The target is mycoredoxin 1, a small thiol-disulfide redox protein from Actinomycetes, and the binder is a nanobody (VHH).

Target sequence: MTTEVLVHVRPGCPFCDMLRSNLKRSGLKYRELDIWQDPDAAAAVRKAANGNETVPTVNVGNTWMVNPSIHQVLAAVKAEAPELLPQK

Starting nanobody: QVQLVETGGGLVQPGGSLRLSCTASGFTDKLFYDNWVRQAPGKGLEWLSGIFSFGDYTYYVDSVKGRFTISRDNAKNTLYLQMNSLQPDDTAVYFCARAAFNYNGYGGRRAYWGQGTQVTVSS

This is the structural model for those sequences.
């Protein structure tokens, strides 16, 4: 089973755009899930965000982060799946 | 009971203009992010524009910049979309949607959607 950085987003989300820009700059590999297109992804966000469809919401292993900074994402990756950390 | 109701759709000739309205009722939160979204026949949802409740921070998908203008009248609790230079590929059902602004201290709110209004651009 391969751990991934799962970034839950929706179209037209300014906070999602900011996080995506920082994720691209960091070099961290991640996969986006669009909660407007994927009902299971929307349900997962509601479970993590106390019933809200709050995005961006990031999952790494057992850790869920609602509206995190890039630094919080990288810290979670270091703790949960350090093999995913970007290489220089 | 929260509700969003779109009005202002209809049939228009290419090059024409329409202004869509979305009236909100029953909402108590003062911080939110309102959106216009459309769905063309046989297609998925396409986000068009968004506006924050607390200022003139507006966002547009590139394909509508310069033609569409999002605005709000807070006194009427109404969201608008001014659509100019309409073309046949703008034909769609247009929805308004309200997302809770997720800032520290705000409780959980689901995204809310109106029922949609049909816009048809036909020569």
């Amino acid at each position: 089973m391969t751990t991934e950085v799962l970034v839950h987003v929706r179209p037209g989300c300014p906070f999602c755009d900011m996080l995506r820009s920082n994720l691209k700059r960091s070099g961290l590999k991640y996969r986006e899930l669009d909660i407007w297109q994927d009902p299971d992804a929307a349900a997962a966000v509601r479970k993590a965000a106390n019933g809200n469809e709050t995005v961006p919401t990031v999952n790494v292993g057992n850790t869920w982060m609602v509206n995190p900074s890039i630094h919080q994402v990288l810290a979670a990756v270091k703790a949960e799946a350090p093999e995913l950390l970007p290489q220089k | 009971q929260v509700q969003l109701v779109e009005t202002g759709g209809g049939l228009v000739q290419p090059g024409g203009s329409l202004r869509l309205s979305c009236t909100a009722s029953g909402f108590t939160d003062k911080l939110f992010y309102d959106n216009w979204v459309r769905q063309a026949p046989g297609k998925g949802l396409e986000w068009l524009s968004g506006i924050f409740s607390f200022g003139d921070y507006t966002y547009y998908v590139d394909s509508v910049k310069g033609r569409f203008t999002i605005s709000r009248d807070n006194a009427k609790n109404t969201l608008y979309l001014q659509m100019n230079s309409l073309q046949p590929d703008d034909t769609a059902v247009y929805f308004c949607a309200r997302a809770a602004f997720n800032y520290n201290g705000y409780g959980g709110r689901r995204a809310y959607w109106g029922q949609g209004t049909q816009v048809t651009v036909s020569s």

The site consists mostly of target loop residues: Arg10, Pro11, Gly12, Cys13, Trp36, Asn52, Thr54, Val55 and Asn67. A helix adds Pro14 and Phe15, and a strand adds Val66. Numbering runs sequentially along each chain and follows no antibody scheme.

None of these nanobodies has been made or assayed, so all structures and binding effects are predictions. Each step puts a substitution into the best design so far, called the template, and is compared with it.

## Step 1: F52A

The F52A variant is predicted to engage the target less strongly than the starting nanobody does. The substitution cuts an aromatic side chain in CDR2 down to a methyl group. Neither design can be placed reliably on the target, so there are no contacts to explain the difference. The starting sequence remains the template.

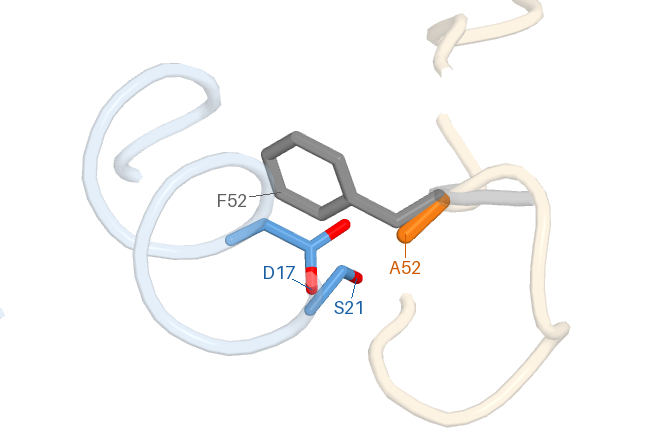
F52A near target Asp17 and Ser21, with the old binder laid onto the new pose, the old side chain in gray, the new one in orange and target residues in blue. Here and below, any dashes link polar atoms that lie close in one sampled model; the text follows the consensus of the predictions, so the two can differ.

## Step 2: A99M

With A99M in place, modelled binding is better than the template's. With alanine at this CDR3 position the nanobody has no well-defined binding mode, whereas Met99 rests against target Phe15. Methionine is long, flexible and a good partner for aromatic rings, so it plausibly provides a hydrophobic foothold beyond alanine's reach. A99M is carried forward.

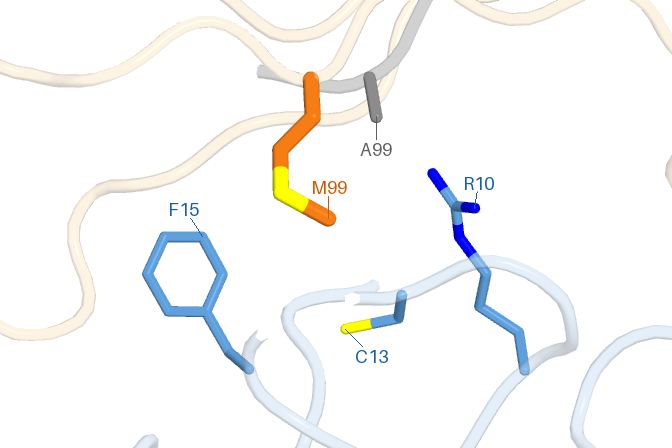
A99M with target Arg10, Cys13 and Phe15.

## Step 3: N35L

Introduced into the binder, N35L gives a predicted affinity that is severely compromised. In the template, Asn35 of CDR1 hydrogen-bonds to target Arg10, while the leucine variant has no dependable placement. Leucine resembles asparagine in shape but is bulkier and cannot accept a hydrogen bond, which probably makes it a poor neighbor for the charged arginine. Asn35 stays.

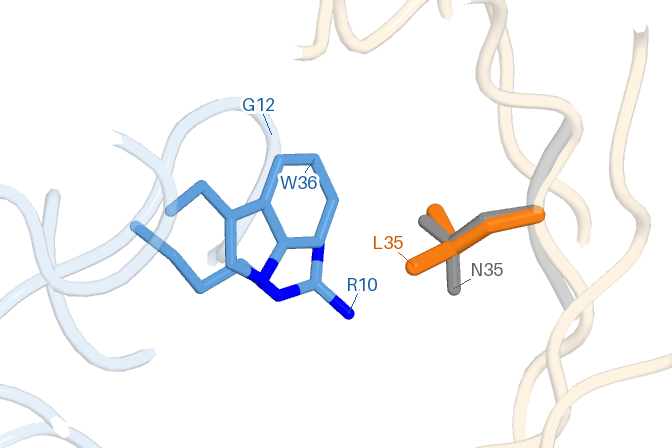
N35L laid onto the template's pose, with target Arg10, Gly12 and Trp36.

## Step 4: N35Y

For N35Y, the computed result is a large regression from the template. The hydrogen bond from binder Asn35 to target Arg10 again gives way to an uncertain binding mode. Tyrosine can form hydrogen bonds, but its hydroxyl sits at the far end of a large ring, so size and geometry seem to matter here as well as polarity. The template is unchanged.

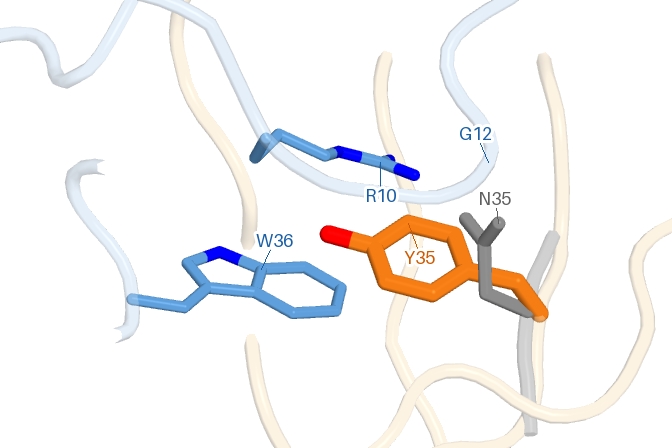
N35Y overlaid on the template's pose, beside target Arg10, Gly12 and Trp36.

## Step 5: Y33R

The Y33R variant is expected to bind far less strongly than the template. Tyr33, in CDR1, hydrogen-bonds to the backbone of target Gly12 and lies against target Pro14. With arginine there, no clear complex emerges. A long, positively charged side chain may fit poorly beside this proline, especially with target Arg10 in the neighborhood. Tyr33 is kept.

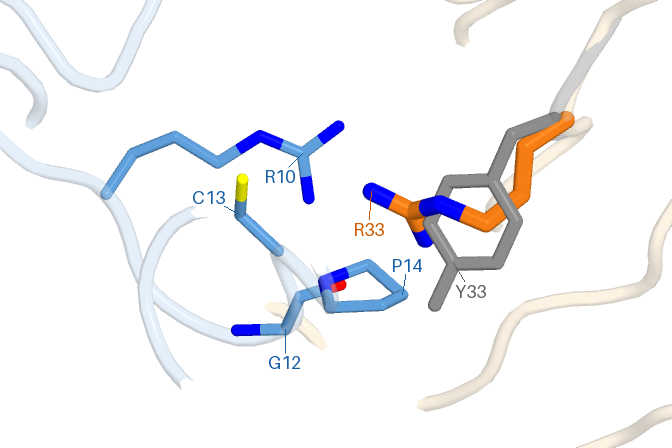
Y33R laid onto the template's pose, with target Arg10, Gly12, Cys13 and Pro14.

## Step 6: N35Q

With N35Q in place, predicted engagement is worse than the template's. Glutamine keeps the amide that binder Asn35 offers to target Arg10 but moves it out by one methylene, and the variant cannot be positioned with confidence. The penalty is smaller than for leucine or tyrosine, which suggests that an amide suits this spot and that the shorter one fits best. Asn35 is retained.

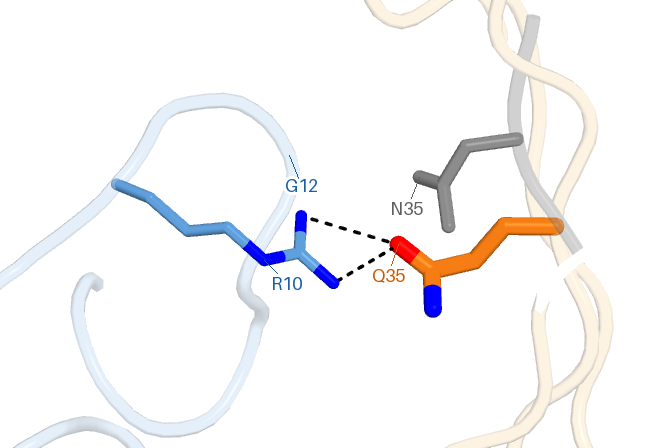
N35Q with target Arg10 and Gly12.

## Step 7: Y106G

Introducing Y106G improves the predicted affinity. Neither tyrosine nor glycine at this CDR3 position keeps up a contact with the target, so the interface does not explain the gain. Removing the ring and freeing the backbone might help the loop settle, but that is conjecture. The template now carries A99M/Y106G.

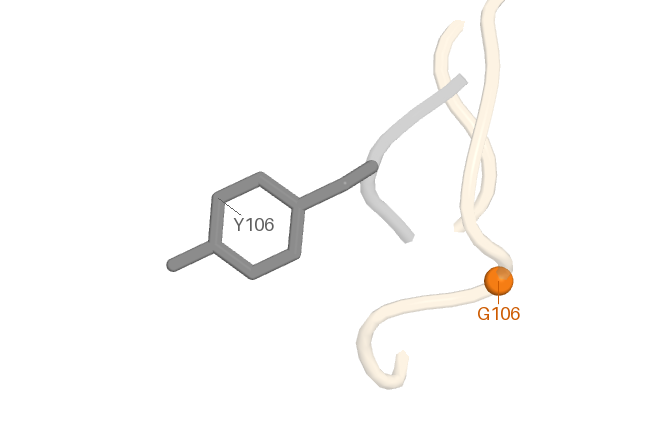
Y106G with the old binder laid onto the new pose and no target residue close enough to draw.

## Step 8: F52L

For F52L, the prediction is a steep fall from the template. Binder Phe52 now sits against target Pro14 and Phe15, and the leucine variant finds no convincing orientation. Hydrophobicity alone is apparently not enough, and a flat aromatic face may suit those rings better than a branched chain does. That reading also fits the loss with alanine in step 1. Phe52 stays.

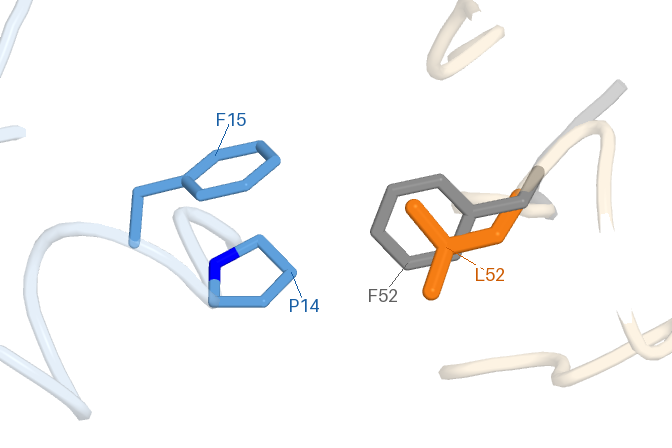
F52L with target Pro14 and Phe15.

## Step 9: Y33L

The Y33L variant engages the target far less strongly than the template in the prediction. Binder Tyr33 touches target Pro14 and bonds to the Gly12 backbone, whereas Leu33 leaves the docking unresolved. Leucine is neutral, so charge cannot be the whole explanation for the losses at this position. It may take up room beside the target's backbone while offering it no polar partner. The substitution is dropped.

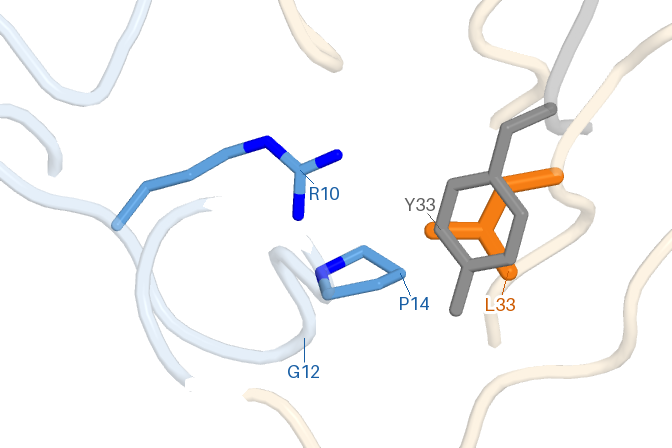
Y33L with target Arg10, Gly12 and Pro14.

## Step 10: Y33W

With Y33W in place, computed binding is far worse than the template's. The variant has no reliable arrangement to replace the one in which tyrosine meets target Gly12 and Pro14. Tryptophan is aromatic and can donate a hydrogen bond, but it is wider and its donor points elsewhere. Among the large side chains tried here, only tyrosine seems to have a suitable shape, and it stays.

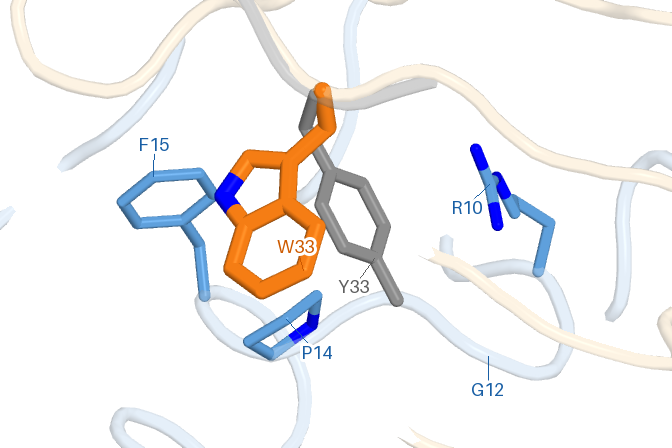
Y33W overlaid on the template's pose, with target Arg10, Gly12, Pro14 and Phe15.

## Step 11: F101T

Introduced into CDR3, F101T lowers the expected affinity. Binder Phe101 leans on target Phe15, which threonine only grazes. The nanobody also shifts: its Asn35 loses the hydrogen bond to target Arg10, and its Met99 and Arg109 come away from target Phe15. The contact between the rings therefore appears to help orient the wider interface, a job for which a small polar residue is poorly equipped. Phe101 is kept.

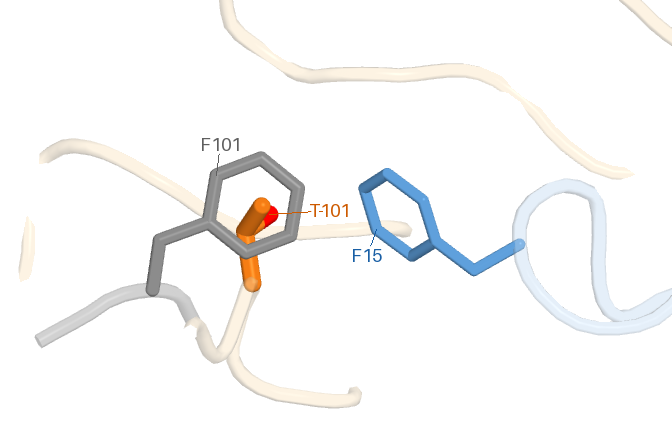
F101T with target Phe15.

## Step 12: R109P

For R109P, the modelled result is an improvement on the template. Arg109 in CDR3 lies against target Phe15 and Asn67, hydrogen-bonds to Asn67, and uses its backbone to bond to target Thr54. Proline gives up the Phe15 and Asn67 contacts but keeps the backbone bond and nestles against Thr54. Binder Met99 also gains contact with target Cys13.

Proline restricts the backbone, so it may hold the loop in a shape that suits the site, though the new packing could contribute too. The template becomes A99M/Y106G/R109P.

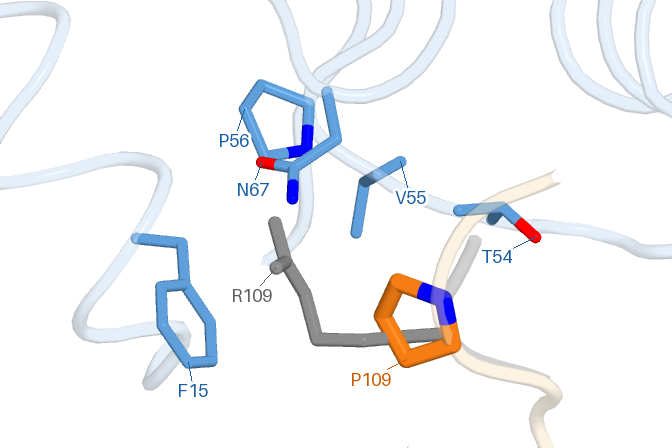
R109P with target Phe15, Thr54, Val55, Pro56 and Asn67.

## Step 13: P109G

The P109G variant is predicted to bind much less strongly than the template. Binder Pro109 has both a backbone hydrogen bond and close packing with target Thr54, while glycine merely brushes that residue. The contact between binder Met99 and target Cys13 disappears as well. This fits the idea that a firm loop helps, although glycine removes rigidity and contact surface together, so their effects cannot be separated. Pro109 stays.

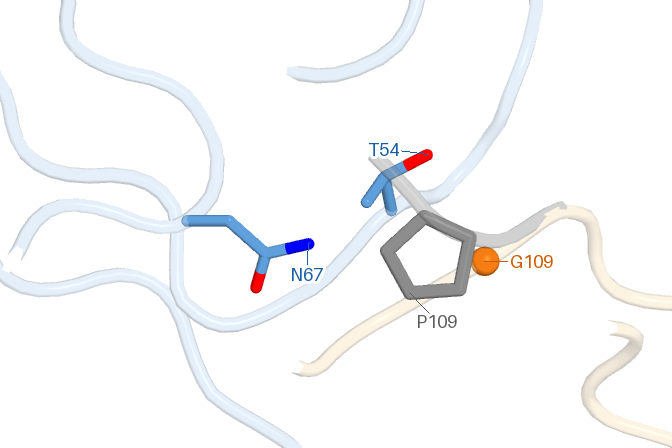
P109G with target Thr54 and Asn67.

## Step 14: A111D

With A111D in place, the target is predicted to be engaged better than by the template. Ala111 in CDR3 hydrogen-bonds through its backbone to target Asn52, while Asp111 instead forms a salt bridge with target Arg10. Elsewhere, binder Arg110 picks up a hydrogen bond to Asn52, and target Phe15 gains contact with binder Pro109 while losing it with binder Phe52.

Pairing a carboxylate with the arginine is the likeliest source of the gain, possibly helped by these rearrangements. A111D joins the template.

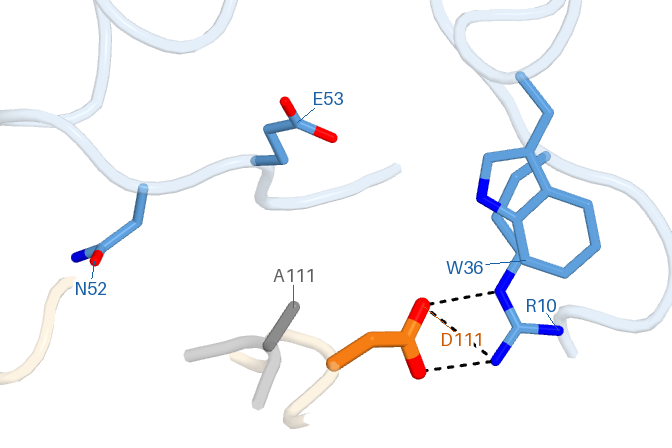
A111D with target Arg10, Trp36, Asn52 and Glu53.

## Step 15: L31N

Introducing L31N compromises the computed affinity. Neither leucine nor asparagine at this CDR1 position touches the target consistently, so the contacts offer no explanation. An indirect effect on the loop that carries binder Tyr33 and Asn35 is possible. Leu31 is retained.

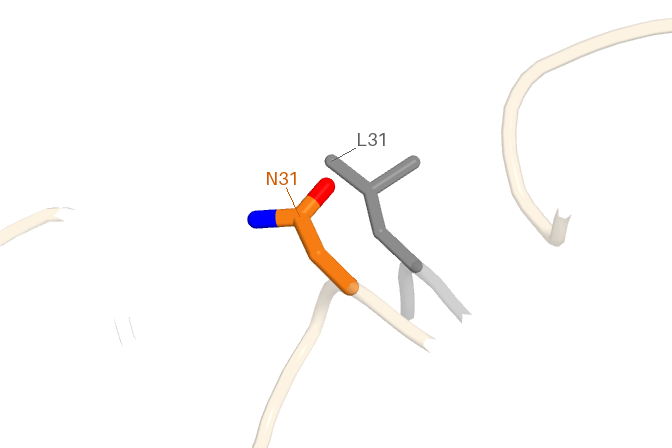
L31N, with no target residue near enough to be drawn.

## Step 16: Y33A

For Y33A, the prediction is essentially no change from the template. Alanine loses the tyrosine's contacts with target Gly12 and Pro14 and makes no lasting ones of its own. Binder Asn35 also loses its hydrogen bond to target Arg10. However, binder Tyr59 now rests on target Gly12 and hydrogen-bonds to its backbone.

Alanine may leave room for this replacement in a way that arginine, leucine and tryptophan do not. Those were tried on earlier templates, though, so the tolerance could also come from the altered CDR3. With no gain, Y33A is not carried forward.

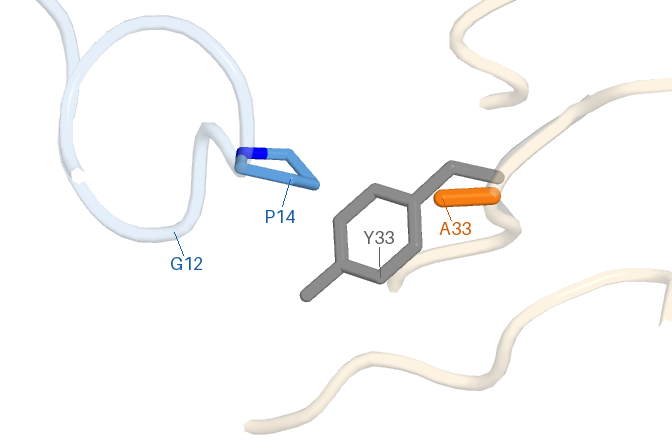
Y33A with target Gly12 and Pro14.

## The final design and what the target wants

The best design overall is A99M/Y106G/R109P/A111D, with all of its substitutions in CDR3. It is predicted to bind far better than the starting nanobody, although confidence in its modelled interface is only moderate.

Final nanobody: QVQLVETGGGLVQPGGSLRLSCTASGFTDKLFYDNWVRQAPGKGLEWLSGIFSFGDYTYYVDSVKGRFTISRDNAKNTLYLQMNSLQPDDTAVYFCARMAFNYNGGGGPRDYWGQGTQVTVSS

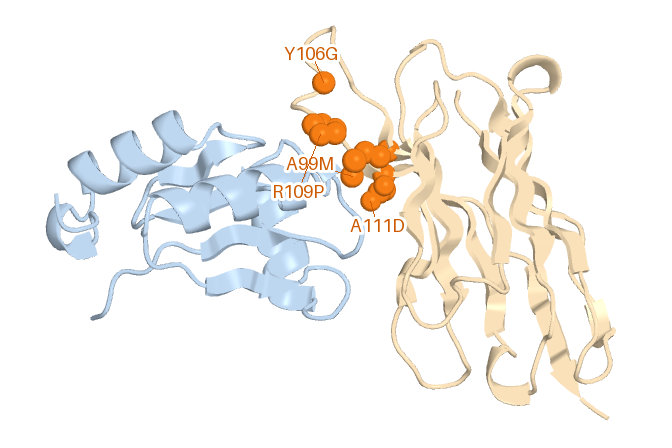
The whole final complex, with the target in pale blue, the binder in pale orange and the side chains that differ from the start as orange spheres.

The predictions favor a binder that surrounds target Cys13, Pro14 and Phe15 with well-fitting nonpolar side chains. On the binder, that means a methionine at 99 reaching Cys13 and Phe15, a phenylalanine at 101 against Phe15, and another at 52 against Pro14. Proline is preferred at 109, where in the final complex it touches target Phe15 and Asn67 and bonds through its backbone to Thr54.

Around target Arg10, the predictions favor short polar partners: asparagine at binder position 35 and aspartate at 111. Binder Arg110 engages target Asn52, and the framework residues Val37, Leu45, Trp47 and Trp113 gather around target Trp36, with Trp47 also covering target Pro11 and Gly12. Arg110 and these framework positions are never varied, so their preferences are unknown.

At binder position 33, tyrosine suits target Gly12 and Pro14, and alanine does about as well in the final background. Away from the contacts, the predictions prefer glycine to tyrosine at 106 and leucine to asparagine at 31. They argue against replacing the rings at 52 or 101 with smaller nonaromatic groups, enlarging the residue at 35, putting glycine at 109, or exchanging Tyr33 for another bulky side chain.